The target is a CPCC family cysteine-rich protein from Negativicutes.

Target sequence: MVENNEILVPCPCCGEGKVESGHQYDVCMVCHWEDDPLQFEHPDYKGGANQMSLNEAREAHKRGEKTK

Starting antibody, heavy and light variable domains, each numbered sequentially from its first residue: VH: QVQLVQSGAEVKKPGASVKVSCKASGYTFTDSLIHWVRQAPGQRLEWMGDISPASGYTGYNQKFKGRVTITRDTSASTAYMELSSLRSEDTAVYYCARQDIVRIDSWGQGTLVTVSS VL: DIVMTQSPLSLPVTPGEPASISCRSRQSLLRSNGNNRLAWYLQKPGQSPQLLIYKGSNRFSGVPDRFSGSGSGTDFTLKISRVEAEDVGVYYCFQTFTGSRTFGGGTKLEIK

The two are predicted to dock like this:
């Protein structure tokens, strides 16, 4: 079997989980953030794939709170 | 090897709740998502929701909003799915499944829940 | 939710012959990096589902070469080049494009 060759990068929300590079809407296995390219490029934008903005989610994660 | 072992079959009356467990082994429990999927007799597979065991955060299929609760116990490497206000239409086999980065690649053996009036 | 439609619903096949199963989605499953958020599962009689294909065309570890996935966007096909008795069961497509995943209705492959 050929393993996939995905390039993995830290989750933009928590930095602990891994997602595929390129902000392709992967759900982080650690913080459950969905890696929406619009919310990545506009980190205060709410209502993309996630109800919270990326900056809100980053702060919620630091406090141990739900990020969605 | 990744292994997901689910609790045994349940028989319930309408209006009751059921809680199915899913014990994971063969990998680091907090490095994957756990999904819950059900299959009524003769019907297609139906996604119910998922959980990140690391954070405990969940996502749900809106069809089940308010009736399904997914939780986990990291010290036991176990995820749980609880479905409340059971109806006869909830008679199904309930599966847990592990997702790595991009794919759901391992499934539990299934738990038959029968809701009989 | 993204509606996923499979055809045919039932597929009787003579052993050794090819089989082709179609899955259509109401909206594109293609991400900007060229990956399709579409997987194929086989559920053999009395068993849990098992992964065959992910990202539209990537064969999962241990899946025989006779299985292949193709298509992009809204139209996907699972092909079995030479059906064997062990291939009987129900095949499901499954989308992971949105957070609320959905399965196709299934295609039951039978030996005739």
């Amino acid at each position: 079997m050929v393993e996939n060759n995905e390039i993995l990068v830290p989750c933009p929300c928590c930095g602990e989980g891994k997602v595929e590079s390129g902000h392709q809407y992967d759900v982080c296995m650690v913080c459950h953030w969905e890696d929406d390219p619009l919310q990545f490029e506009h980190p205060d934008y709410k209502g993309g794939a996630n109800q919270m903005s990326l900056n809100e989610a980053r702060e919620a994660h630091k406090r141990g709170e739900k990020t969605k | 090897q990744v292994q997901l072992v689910q609790s045994g079959a349940e028989v319930k009356k309408p209006g009751a709740s059921v809680k199915v467990s899913c014990k994971a082994s063969g990998y680091t429990f907090t490095d994957s998502l756990i999904h819950w999927v059900r299959q009524a007799p003769g019907q297609r597979l139906e996604w119910m929701g998922d959980i990140s065991p690391a954070s405990g955060y969940t996502g749900y299929n809106q069809k089940f909003k308010g009736r399904v609760t997914i939780t986990r116990d990291t010290s036991a490497s176990t995820a749980y799915m609880e479905l409340s206000s059971l109806r006869s239409e909830d008679t199904a086999v309930y599966y847990c499944a592990r997702q790595d980065i991009v794919r759901i690649d391992s499934w539990g053996q299934g738990t038959l829940v029968t809701v009989s009036s | 939710d993204i509606v996923m439609t499979q055809s045919p619903l039932s597929l009787p096949v003579t052993p050794g012959e090819p089989a082709s199963i179609s899955c259509r989605s109401r909206q594109s499953l293609l991400r900007s990096n060229g990956n399709n958020r579409l997987a194929w599962y086989l559920q053999k009689p009395g068993q849990s589902p098992q992964l065959l294909i992910y990202k539209g065309s990537n064969r999962f570890s241990g899946v025989p070469d006779r299985f292949s996935g193709s298509g992009s966007g809204t139209d996907f096909t699972l092909k079995i080049s030479r059906v064997e008795a062990e291939d009987v069961g129900v095949y499901y497509c499954f989308q992971t494009f949105t957070g609320s995943r959905t399965f196709g209705g299934g295609t039951k492959l039978e030996i005739k």

The structures here are computer predictions, and so are the changes in binding, which come from a model's scoring of those interfaces and not from any measurement.

### Step 1: heavy D50->T

The first mutation, heavy D50->T in CDR-H2, is predicted to destabilize the complex severely, so the template, meaning the best design so far, stayed as it was. In the template, D50 hydrogen-bonded to target H32 and lay against it. With T50 the model found no placement it could trust, so the new contacts cannot be read. A likely reason is that threonine is shorter than aspartate and lacks the negative charge that suits a histidine partner.

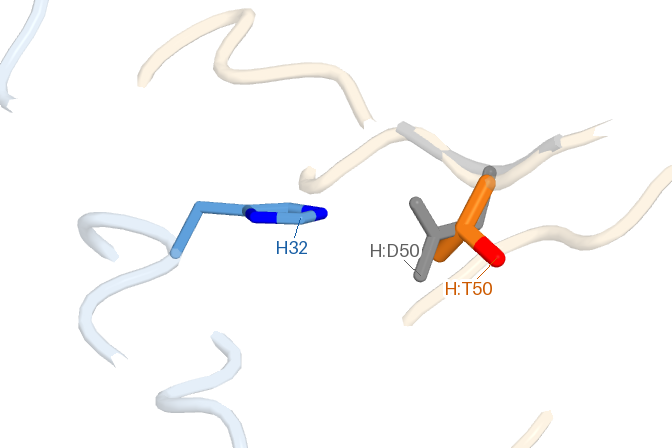
Heavy D50->T beside target H32, modelled on the earlier pose: old side chain gray, new one orange, target residues blue. Here and below, any dashes link polar atoms that lie close in one sampled model; the text goes by what most predictions agree on, which may be fewer bonds.

### Step 2: heavy Y57->R + heavy R103->F

This step paired heavy Y57->R in CDR-H2 with heavy R103->F in CDR-H3. Predicted binding is far weaker, and neither mutation was kept. Y57 had covered target C31, H32, E65 and K66 and hydrogen-bonded to the backbone of E65 and K66, while R103 formed a salt bridge with E3. The variant's pose was too uncertain to show what replaced these contacts. Phenylalanine cannot form R103's salt bridge, which may be part of the cause, but the pair does not reveal which mutation did the harm.

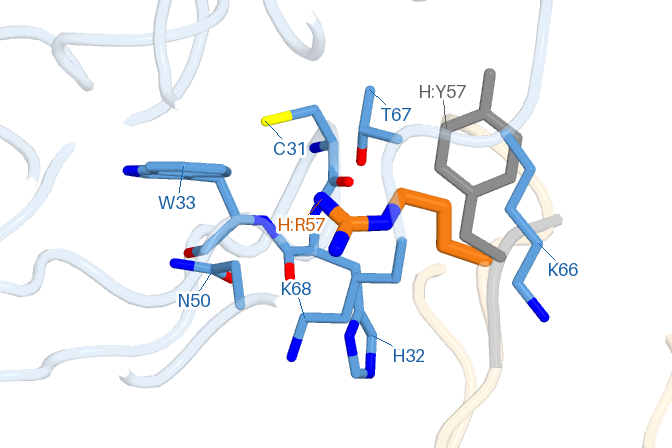
Heavy Y57->R on the earlier pose, with target C31, H32, W33, N50, K66, T67 and K68.

### Step 3: light R31->N

Light R31->N, in CDR-L1, is predicted to stabilize the complex, and it was carried into the template. R31 had reached target Q24 and Y25, with a hydrogen bond to the backbone of Q24. The shorter N31 kept only its contact with Q24, and neighboring light S32 lost its hydrogen bonds to the same residue. In exchange, heavy I101 gained contact with V19 and light N33 with G22, while heavy S52 exchanged a hydrogen bond to the backbone of V30 for one to C28. These mixed changes do not clearly explain the gain.

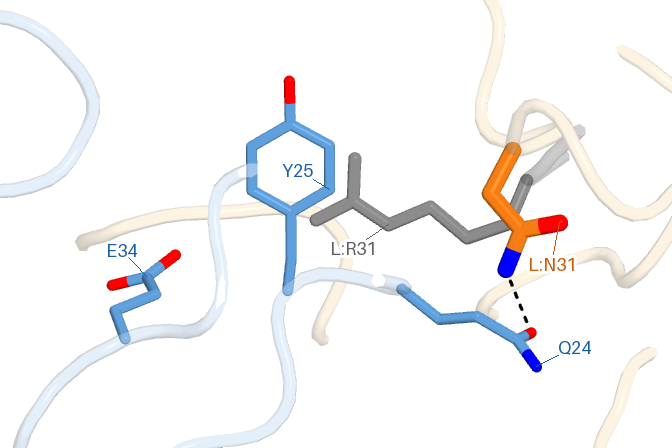
Light R31->N, with target Q24, Y25 and E34.

### Step 4: heavy S52->I

Heavy S52->I, in CDR-H2, is expected to reduce affinity drastically and was dropped. In the template, S52 hydrogen-bonded to the backbone of target C28 and M29 and touched M29 and H32. No reliable pose emerged for I52. Isoleucine has no polar group in its side chain, so it could not make those hydrogen bonds, and this probably contributed to the loss.

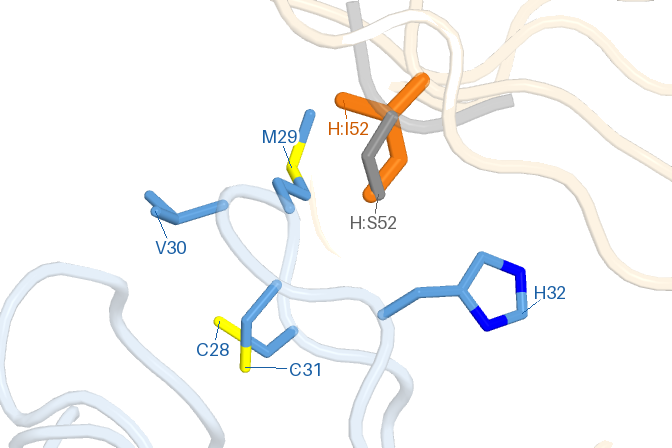
Heavy S52->I, with target C28, M29, V30, C31 and H32.

### Step 5: heavy Y57->I

Heavy Y57->I was tried alone, and predicted affinity is essentially unchanged, so the template kept its tyrosine. I57 still covered target C31, H32 and K66, but it lost the contact with E65 and the hydrogen bonds to the backbone of E65 and K66. Nearby, heavy S52 moved a hydrogen bond from the backbone of C28 to that of V30. The retained greasy contact may have offset the lost polar ones.

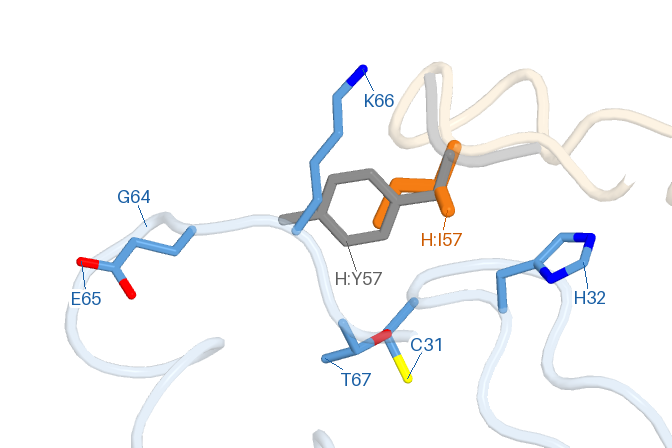
Heavy Y57->I, with target C31, H32, G64, E65, K66 and T67.

### Step 6: heavy Y57->I + light Y54->S

The same heavy mutation returned, now joined by light Y54->S in the framework. This time predicted binding is stronger than the template's, and both mutations were carried forward. I57 again rested on target C31, H32 and K66. Y54 had only grazed E3 and E6, and S54 made no lasting contact with the target; light N31 also lost its contact with Q24. Because Y57->I alone was neutral on this same template, the gain depends on Y54->S, either by itself or in combination with I57. The contacts do not show how it arises.

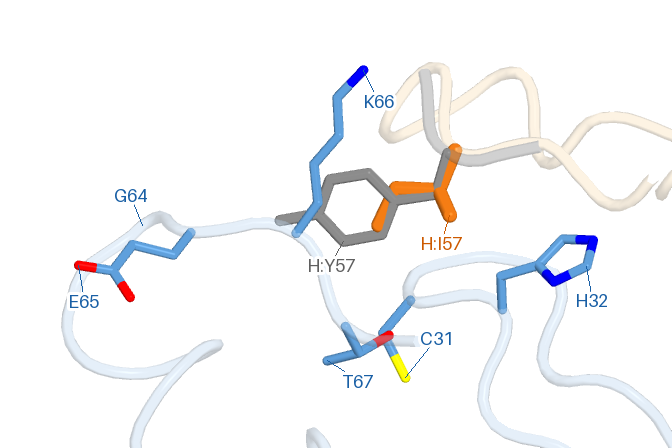
Heavy Y57->I in the two-mutation variant, with target C31, H32, G64, E65, K66 and T67.

### Step 7: heavy S52->M + heavy G59->V

Two CDR-H2 mutations came next, heavy S52->M and heavy G59->V. Together they are predicted to destabilize the complex greatly, and the template did not change. S52 had been hydrogen-bonded to the backbone of target C28 and in contact with M29, while G59 lay at the edge of H32. The variant had no dependable pose. Methionine, like isoleucine, cannot replace serine's hydrogen bond, which may explain some of the damage, though the share due to G59->V is unknown.

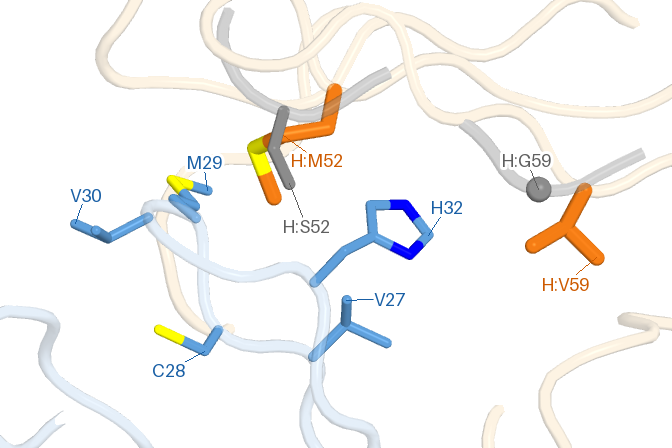
Heavy S52->M + G59->V, with target V27, C28, M29, V30 and H32.

### Step 8: light T98->G

Light T98->G, in CDR-L3, is expected to enhance affinity, and it joined the template. T98 made only slight contact with target E34 and A49; G98 touched both just as lightly, along with Y25. The larger changes were in CDR-L1, where N31 gained hydrogen bonds to the backbone of G22 and H23, and R37 came to rest on Q24. Losing a side chain at 98 may have given the light chain room to settle closer.

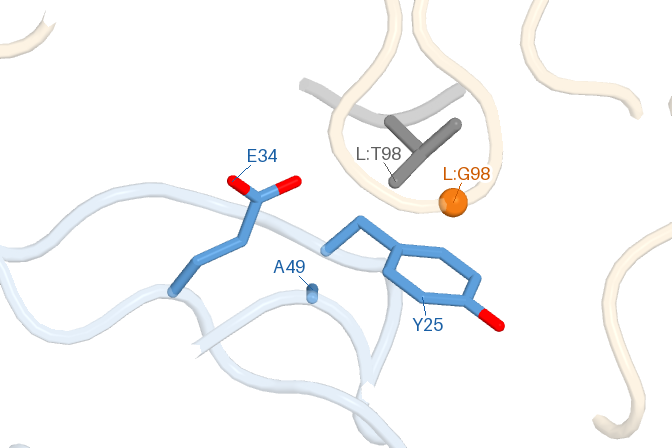
Light T98->G, with target Y25, E34 and A49.

### Step 9: heavy G59->D

Heavy G59->D put a charged side chain in CDR-H2, and predicted binding is far weaker; glycine stayed. G59 had only brushed target H32. D59 pressed more firmly against H32 but also sat close to the negative charge of E34. Elsewhere, heavy D50 lost its contact with H32, heavy I101 its contact with K18, and light N31 its hydrogen bond to the backbone of G22. Repulsion between D59 and E34 is a plausible cause.

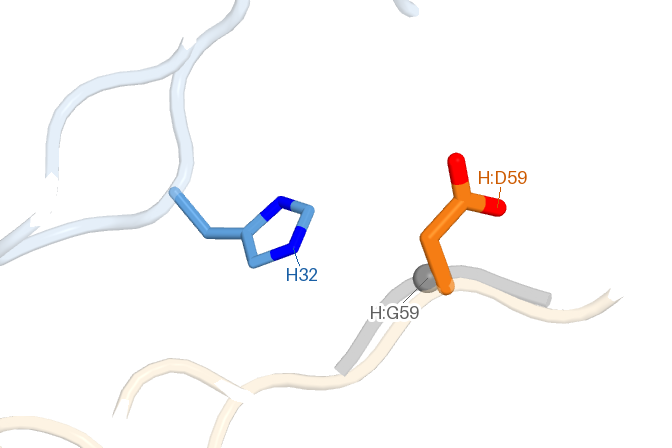
Heavy G59->D beside target H32.

### Step 10: light F97->Y

With light F97->Y in CDR-L3, predicted affinity is about the same, and the template kept phenylalanine. Both rings lay against target Y25, and heavy I101 gained a contact with V2. Since the aromatic ring was preserved, the added hydroxyl probably mattered little.

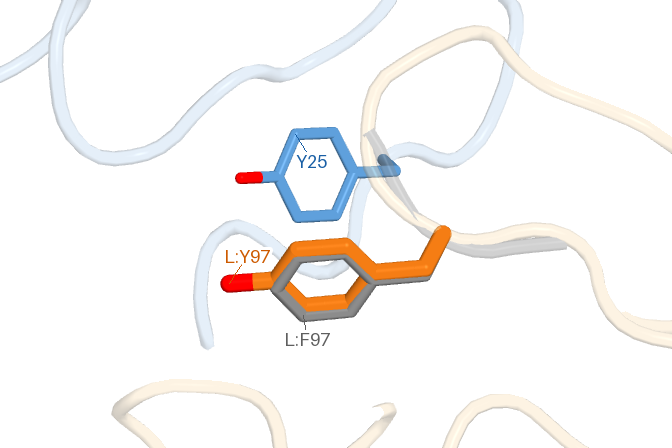
Light F97->Y beside target Y25.

### Step 11: light G98->P

Light G98->P revisited the position that had become glycine. The mutation is predicted to destabilize the complex, so G98 remained. P98 made fuller contact with target Y25 and A49, and light N31 and R37 also moved onto Y25. But N31 lost its hydrogen bonds to the backbone of G22 and H23, and N33 its contact with G22. The extra contact with Y25 apparently did not make up for those losses.

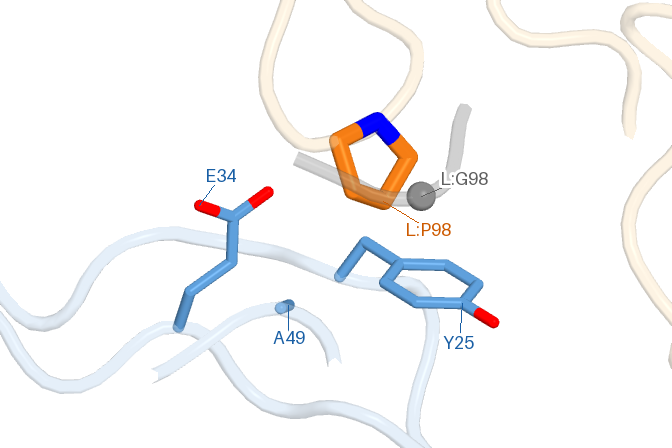
Light G98->P, with target Y25, E34 and A49.

### Step 12: light F97->G + light G99->D

Light F97->G and light G99->D altered CDR-L3 together. Predicted affinity is far lower, and both were discarded. F97 had lain against target Y25, while the backbone of G99 hydrogen-bonded to E34. The model could not settle on a pose for the variant. An aspartate beside E34 would bring two negative charges together, which may have hurt, but the loss of the F97 ring is an equally open explanation.

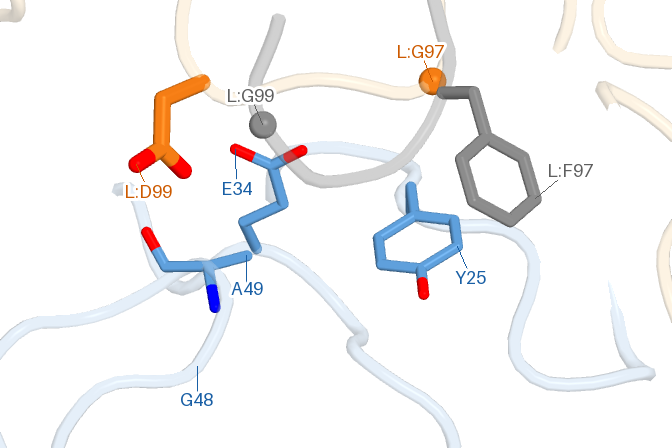
Light F97->G + G99->D on the earlier pose, with target Y25, E34, G48 and A49.

### Step 13: heavy A54->Y

Heavy A54->Y, in CDR-H2, is expected to reduce affinity sharply, and alanine was retained. Both side chains touched target V30, but with Y54 in place heavy I101 lost its contact with M29. The much larger tyrosine may have crowded a spot that suits a small residue.

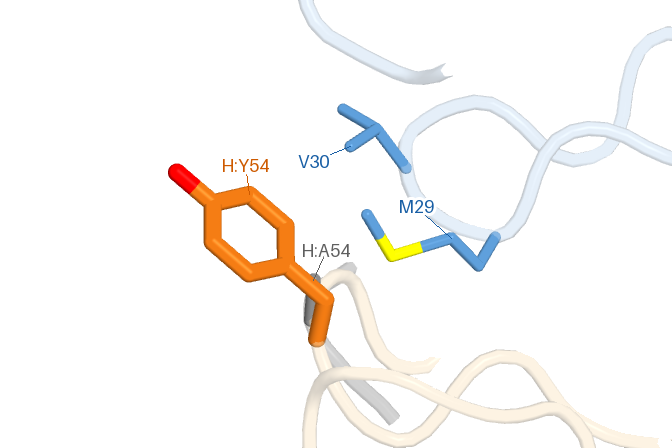
Heavy A54->Y, with target M29 and V30.

### Step 14: heavy R103->S

Heavy R103->S tested the CDR-H3 arginine alone. It is predicted to destabilize the complex severely, so R103 stayed. In the current template R103 formed a salt bridge with target E6 and hydrogen-bonded to the backbone of M1. S103 gave no trustworthy pose. Serine is short and uncharged, so it cannot replace the salt bridge, a likely source of the loss.

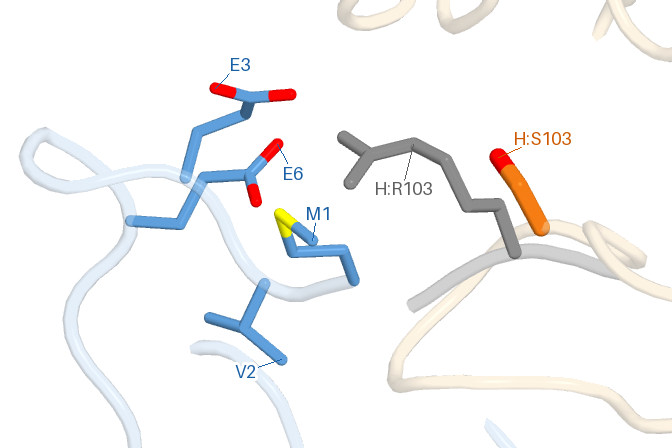
Heavy R103->S on the earlier pose, with target M1, V2, E3 and E6.

### Step 15: light N33->Y

Light N33->Y, in CDR-L1, leaves predicted binding far weaker, and the template kept asparagine. N33 had rested on target G22 and Q24. Y33 held on to G22, added H23 and P37, and hydrogen-bonded to E41, but it lost Q24. The contact list alone does not explain so large a drop; the strain of fitting a bulky ring may be part of it.

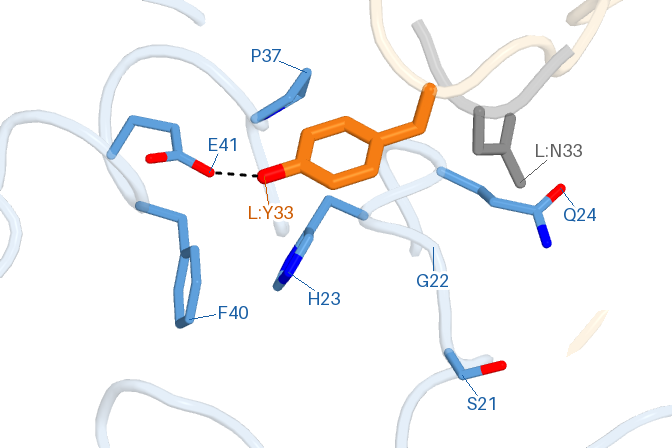
Light N33->Y, with target S21, G22, H23, Q24, P37, F40 and E41.

### The final design

The best design carries heavy Y57->I with light R31->N, Y54->S and T98->G, and its predicted binding is far stronger than that of the starting antibody.

Final heavy and light variable domains: VH: QVQLVQSGAEVKKPGASVKVSCKASGYTFTDSLIHWVRQAPGQRLEWMGDISPASGITGYNQKFKGRVTITRDTSASTAYMELSSLRSEDTAVYYCARQDIVRIDSWGQGTLVTVSS VL: DIVMTQSPLSLPVTPGEPASISCRSRQSLLNSNGNNRLAWYLQKPGQSPQLLISKGSNRFSGVPDRFSGSGSGTDFTLKISRVEAEDVGVYYCFQTFGGSRTFGGGTKLEIK

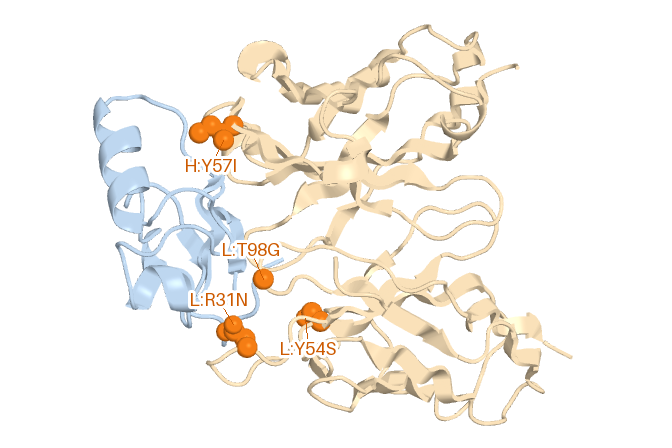
The whole final complex, with the target pale blue, the binder pale orange and the side chains that differ from the start shown as orange spheres.

### What this target wants from a binder

The predictions favor a heavy chain that meets the target's strand around C28 to H32 with small or polar CDR-H2 residues. D50 should keep its acid facing H32, and S52 its hydrogen bonds to the backbone; isoleucine failed there, as did methionine alongside a second mutation. A54 should stay small. G59 is best left as glycine: aspartate failed near E34, and valine failed only as part of a pair. Position 57 accepts either tyrosine or isoleucine, while arginine remains in doubt because it was tried only in a pair.

In CDR-H3, R103 should stay positively charged to meet the acidic E3 and E6 near the target's start. Beside it, I101 offers a greasy surface to L8, K18, V19 and M29, though it was never mutated.

On the light chain, the predictions favor asparagine at 31 and 33, close to G22, H23 and Q24, and glycine at 98 over threonine or proline. Position 97 works with either phenylalanine or tyrosine against Y25. Losing that ring, or placing an acid at 99 near E34, looks risky, but those two were tested only together. Serine at 54 helped in the company of I57 and was not tried alone.

Above all, avoid bulk where the fit is close, greasy side chains where hydrogen bonds to the backbone are needed, and negative charge near E34. More contact did not always mean stronger predicted binding.